# Nanobody mutations against a Spirochaetota cyclic nucleotide-binding domain-containing protein

Target: MAQRVLLYKANERIIEAGKLESRMYIILEGVVEISLSDRQNSVVVAELKKGDFFGEISLFNNSPRSATVTAVQDVKLAYIDNIDQLKAFLMRNPAFAAKMVHILAQRLAKTDAILMGKVSELNRLKLTRDV

Starting nanobody, numbered sequentially: QVQLVESGGRLVQTGGSLRLSCAASGDTFRITEMGWFRQAPGKEREFVAAIYIDLGPLYYADSVAGRFTISRDNAKNTVALQMNSLKPEDTAIYYCAAELKSPSGTFTVYWGQGTQVTVSS

Here is the predicted structure of the unmutated complex.
């Protein structure tokens, strides 16, 4: 009986990196995976599950998709098409608004930790090559 | 399977308030979403509001946004619809609905019998 809900089968792509789309999704059921790709490789960088959201960066920034999102299993998604719809949703769901901020803070912290690890690895590799 | 029982429908005056309740019994652990629909005489059944069990209220029809509030009592598997600032056009039979995810991953919707709300001018 779902309004503003989409269903995807396992292995279907929900978001394709590089496309100009701004729709945000909230996972109601199932699991998706986030992947980044260059011209040669695709790497899964996260799995998201019920209660998580994705696609928000393009919604906020009007920017092309930064990653590909694929259903791992059958998924059910709510969607939000623009900032006005997001504002209305958050005003009616302040607990979700707090959860969204918390999740974004956690994602930022993880990204910072990964980046610092890569910087350290590059510095070790530079020292090895100079020796 | 689930059984849904609505209650609280009655006659109220324009501008009044009314609270509907829906109690779910049976296989309630598989319920993923509960909501309210309504059907006025001579019209098709229309969506009113829905609450997703793990996320809270997700959707309201534009015609009721700001006036109606859907809520859930987890301890009793009960969903309520608080209706404020009622208008004659809110007159309808209000149906509770629940969506369940089967073990096979399909979704099935169960309906209550409905409760009549009449808003007099």

All structures and outcomes here came from computational prediction, not from an assay.

## Gly35→Arg

Gly35→Arg in CDR1 was a predicted loss for binding. Neither version had a reliable pose, so contacts could not explain it. The starting design remained the incumbent.

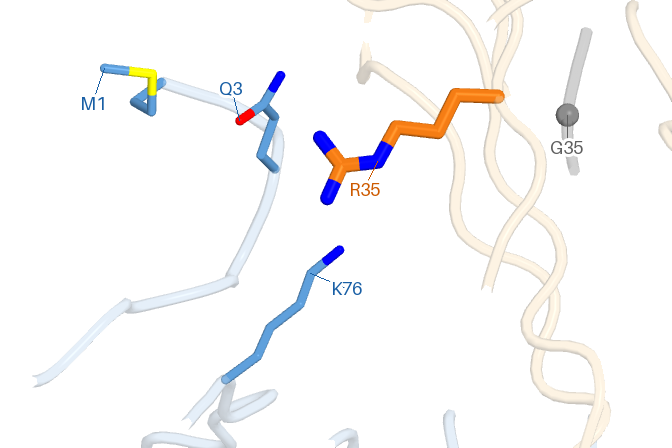
Gly35→Arg with target Met1, Gln3 and Lys76; close-ups show old side chains in gray, new ones in orange and target residues in blue. The close-ups each come from a single predicted structure, whose polar contacts are dashed; a bond that most other predictions lack is treated as absent in the text.

## Asp54→Glu + Thr106→Glu

Asp54→Glu + Thr106→Glu left the nanobody about as good a binder in the model. These CDR2 and CDR3 mutations lengthened one acid and added another, but the placement stayed uncertain. Neither was kept.

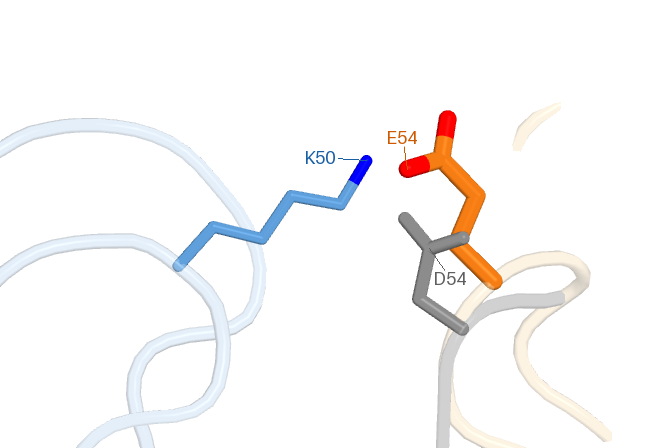
Asp54→Glu with target Lys50.

## Asp54→Glu + Pro57→Leu

According to the prediction, Asp54→Glu + Pro57→Leu bound far better than the incumbent, and replaced it. A credible pose emerged, with Glu54 forming a salt bridge to target Lys50 and Leu57 packing against target Phe89, Asn93 and Phe96.

Leucine's flexible, nonpolar side chain plausibly suited that aromatic patch better than proline's ring. Glu54 had brought no gain in the previous pairing, which pointed toward Leu57, although the two may have worked together.

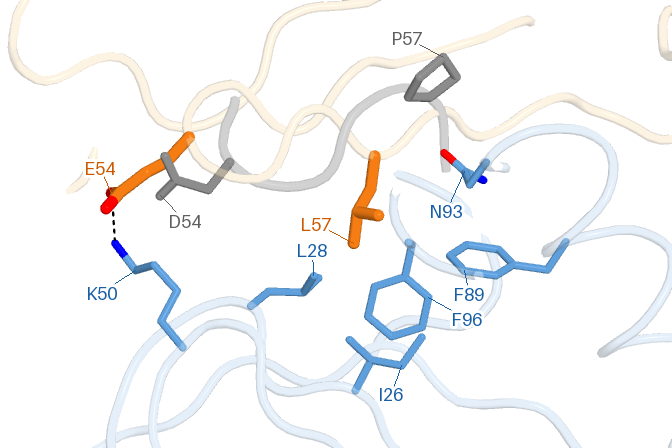
Pro57→Leu and Asp54→Glu with target Lys50, Phe89, Asn93 and Phe96.

## Gly35→Met + Gly56→Thr + Ala97→Leu

Gly35→Met + Gly56→Thr + Ala97→Leu was a large predicted loss and was discarded. Position 35 traded a glancing contact with target Met1 for one with target Arg4, while position 56 still only grazed target Asn93.

In CDR3, Ala97 had packed against target Met1, but Leu97 found no stable partner. Binder Glu33 and Val109 also lost their packing on that methionine, suggesting that added bulk had crowded its niche.

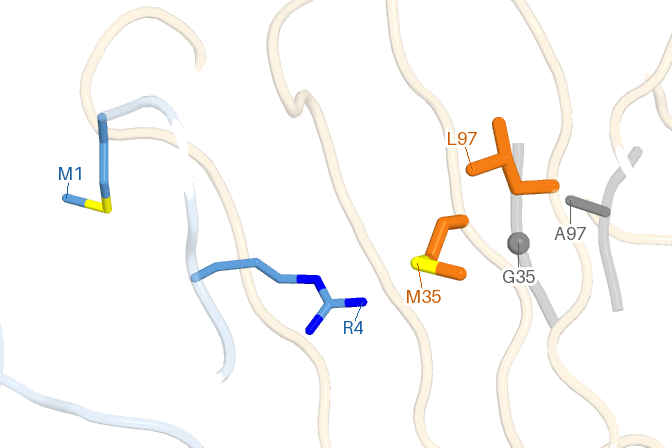
Gly35→Met and Ala97→Leu with target Met1 and Arg4.

## Glu33→Tyr + Leu57→Ile + Glu99→Asp

Glu33→Tyr + Leu57→Ile + Glu99→Asp left a much weaker predicted binder with no dependable pose, so the incumbent stood. Both glutamates had formed salt bridges with target Lys76 and hydrogen bonds to the target's N-terminal backbone.

Tyrosine removed one charge, aspartate shortened the other's reach, and isoleucine changed the shape facing target Phe89 and Phe96. Any of these could have been responsible.

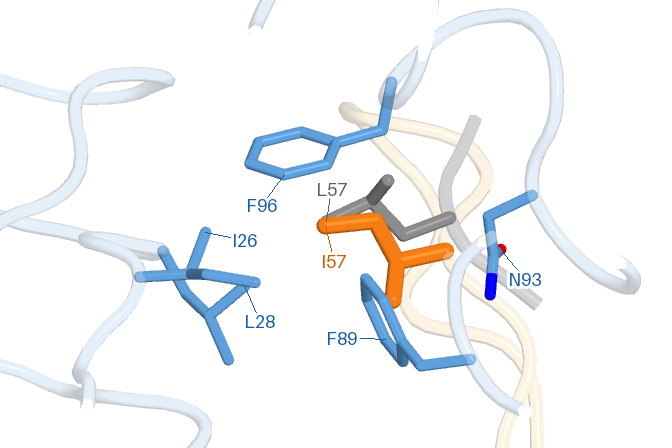
Leu57→Ile with target Phe89, Asn93 and Phe96.

## Phe107→Tyr

The Phe107→Tyr mutant was predicted to bind better and became the incumbent. The CDR3 phenylalanine had rested against target Glu29 and Lys76. Tyrosine kept the Lys76 contact, added packing on target Leu7 and hydrogen-bonded to Glu29. A ring with a polar tip seemed to suit this mix of nonpolar and charged neighbors.

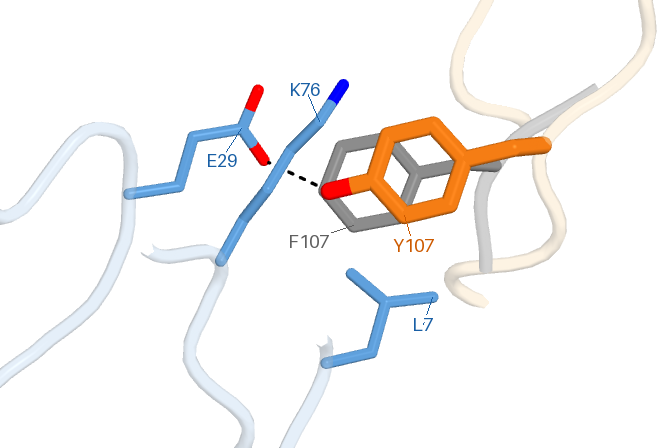
Phe107→Tyr with target Leu7, Glu29 and Lys76.

## Glu33→Asp + Tyr52→Arg + Tyr107→Ile

Glu33→Asp + Tyr52→Arg + Tyr107→Ile was a large loss for modelled binding and was dropped. The shorter Asp33 still touched target Met1 but lost the bonds to target Ala2 and Lys76.

Arg52 in CDR2 gave up tyrosine's hydrogen bonds to target Glu29 and the Leu28 backbone, and brought a probably repulsive charge near Lys76. Ile107 made no lasting contact. All three mutations thus disturbed the surroundings of the same target lysine.

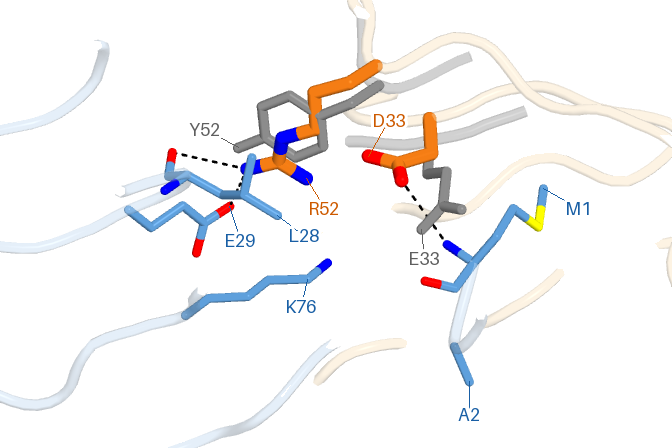
Tyr52→Arg and Glu33→Asp with target Ala2, Leu28, Glu29 and Lys76.

## Tyr52→Phe + Lys101→Val + Tyr107→Phe

Tyr52→Phe + Lys101→Val + Tyr107→Phe left the nanobody a far weaker binder in the prediction, and was not kept. Both phenylalanines still packed against the target, but neither could hydrogen-bond to target Glu29. Valine also removed Lys101's salt bridge to that residue. Stripping these partners from one carboxylate together may have been the cost.

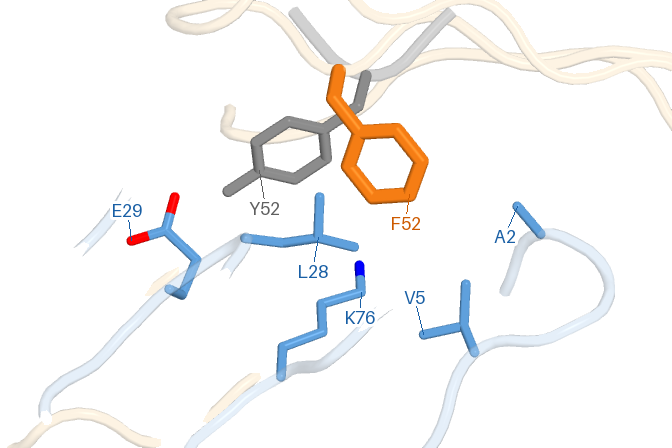
Tyr52→Phe with target Ala2, Val5, Leu28 and Glu29.

## Tyr52→Phe + Tyr59→Asn + Ala98→Ile

According to the prediction, Tyr52→Phe + Tyr59→Asn + Ala98→Ile bound better, making it the new incumbent. Phe52 exchanged tyrosine's hydrogen bonds for broader packing on target Ala2, Val5, Leu28 and Ala78.

Tyr59 had lain against target Ala2, Ala78 and Phe89, whereas the smaller Asn59 hydrogen-bonded to target Gln3 and its backbone. Position 98 only brushed target Met1, before and after. Binder Tyr60 gained a backbone hydrogen bond to Gln3, and binder Arg30 gained a salt bridge to target Glu29.

Shrinking residue 59 may have let Phe52 settle into the nonpolar patch, but no mutation was isolated.

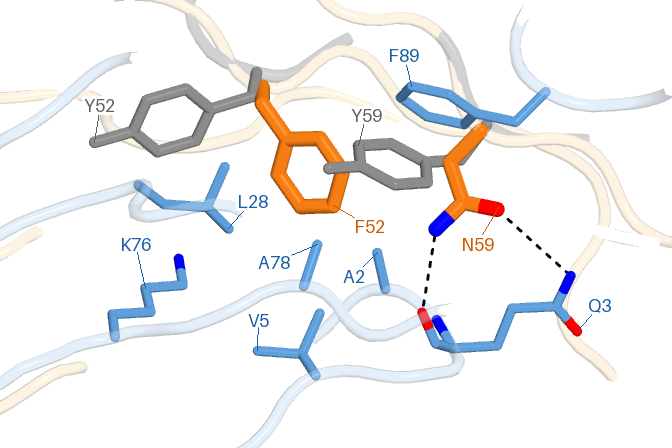
Tyr52→Phe and Tyr59→Asn with target Ala2, Gln3, Val5, Leu28 and Ala78.

## Phe52→Tyr + Leu55→His + Ile98→Val

Phe52→Tyr + Leu55→His + Ile98→Val was a large predicted loss, and the incumbent stayed. Tyr52 lost target Val5 and Ala78 without recovering its earlier hydrogen bonds. His55 bonded to the target Leu28 backbone but lost leucine's contact with target Gly51, while Val98 remained peripheral.

The bonds from binder Arg30 and Tyr60 also vanished, hinting that the more polar CDR2 sat differently.

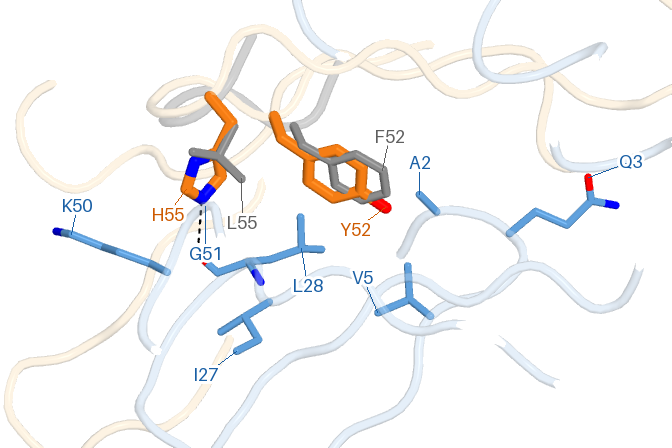
Phe52→Tyr and Leu55→His with target Val5, Leu28, Lys50 and Gly51.

## Leu57→Gln + Glu99→Gln + Tyr107→Lys

Leu57→Gln + Glu99→Gln + Tyr107→Lys left a much weaker predicted binder without a trustworthy pose, and was rejected. Gln57 put a polar group where leucine had met the target's phenylalanines. Gln99 lacked the charge to pair with target Lys76, and Lys107 replaced a ring beside that lysine with a like charge. Each was a plausible liability.

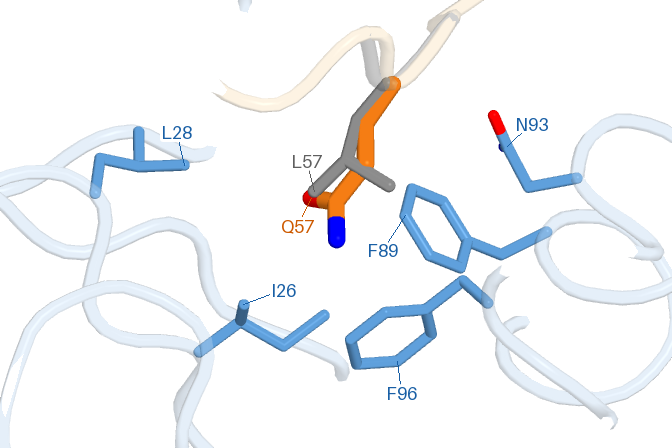
Leu57→Gln, overlaid on the incumbent's pose, with target Phe89, Asn93 and Phe96.

## Leu55→Lys

Leu55→Lys was predicted to bind far worse than the incumbent and was set aside. Leucine had packed against target Leu28, Lys50 and Gly51, and this mutation alone left the pose unresolved. Lysine probably both spoiled the nonpolar fit and repelled Lys50.

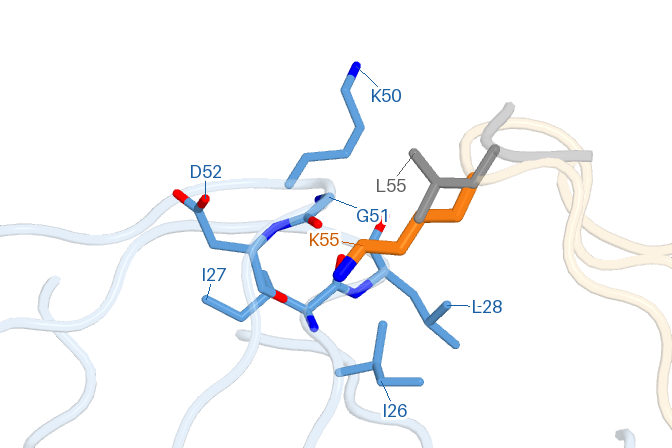
Leu55→Lys, overlaid on the incumbent's pose, with target Leu28, Lys50 and Gly51.

## Phe52→Leu + Leu57→Tyr + Ile98→Val

Phe52→Leu + Leu57→Tyr + Ile98→Val was a predicted loss and was not adopted. Of phenylalanine's contacts, Leu52 retained only target Leu28. Tyr57 kept target Phe89 and Phe96 but lost Asn93, and Val98 stayed marginal. Binder Tyr60's bond to target Gln3 also disappeared. Shape seemed to matter as well as hydrophobicity.

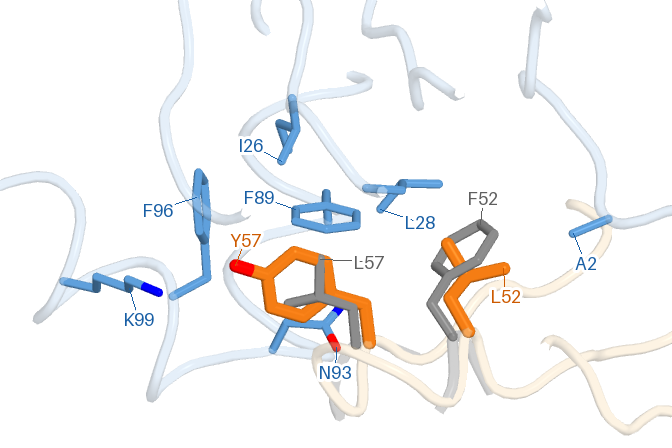
Leu57→Tyr and Phe52→Leu with target Leu28, Phe89, Asn93 and Phe96.

## Thr32→Asp + Glu33→Ile + Leu55→Tyr

Thr32→Asp + Glu33→Ile + Leu55→Tyr left a far weaker modelled binder with no convincing placement, so the incumbent held. Thr32 had only skimmed target Lys76. An acid there evidently did not rescue a mutant lacking Glu33's bonds to Lys76 and the target's N-terminal backbone. Tyr55 may also have been too bulky beside target Gly51.

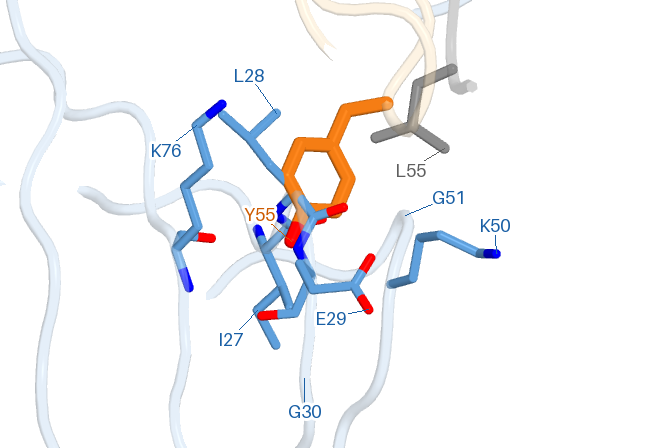
Leu55→Tyr, overlaid on the incumbent's pose, with target Leu28, Lys50 and Gly51.

## Tyr107→Phe

According to the prediction, Tyr107→Phe bound worse and was not retained. Tyrosine had packed on target Leu7 and Lys76, whereas phenylalanine merely grazed target Glu29. Binder Phe52, Glu54 and Tyr60 lost contacts too.

This incumbent's Tyr107 had shown no hydrogen bond to Glu29, so that bond alone could not explain the preference. The hydroxyl may have helped seat the ring.

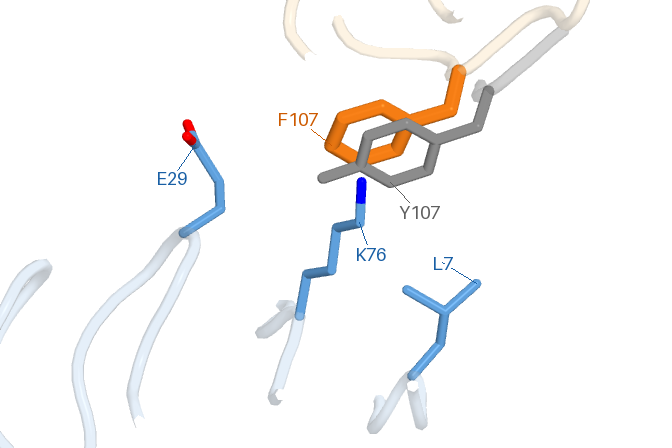
Tyr107→Phe with target Leu7, Glu29 and Lys76.

## What the predictions favored

The best design carried Tyr52→Phe + Asp54→Glu + Pro57→Leu + Tyr59→Asn + Ala98→Ile + Phe107→Tyr. It had a confident modelled interface and was predicted to bind far better than the start.

Final sequence: QVQLVESGGRLVQTGGSLRLSCAASGDTFRITEMGWFRQAPGKEREFVAAIFIELGLLNYADSVAGRFTISRDNAKNTVALQMNSLKPEDTAIYYCAIELKSPSGTYTVYWGQGTQVTVSS

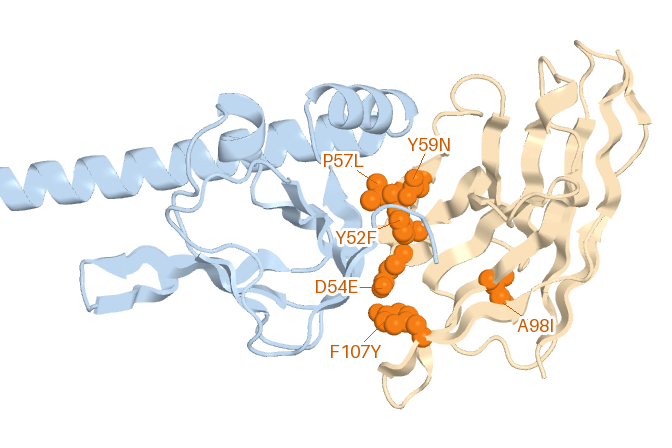
The final complex, with the target in pale blue, the binder in pale orange and side chains differing from the start as orange spheres.

The predictions favored a nonpolar CDR2 face: Phe52 on target Val5, Leu28 and Ala78, Leu55 against target Leu28 and Gly51, and Leu57 on target Phe89 and Phe96. Beside these, the small polar Asn59 bonded to target Gln3.

Complementary charges surrounded that face. Binder Glu33 and Glu99 reached target Lys76 and the N-terminal backbone, Glu54 met target Lys50, and Arg30 and Lys101 paired with target Glu29. Ala97 and Val109 packed around target Met1, and tyrosine was preferred at binder position 107.

Single mutations argued against Arg35, Lys55 and Phe107 in the binder. Combined mutants suggested, less firmly, avoiding shorter or uncharged residues at 33 and 99, added bulk at 97, replacements for Leu57 and positive charges near target Lys76.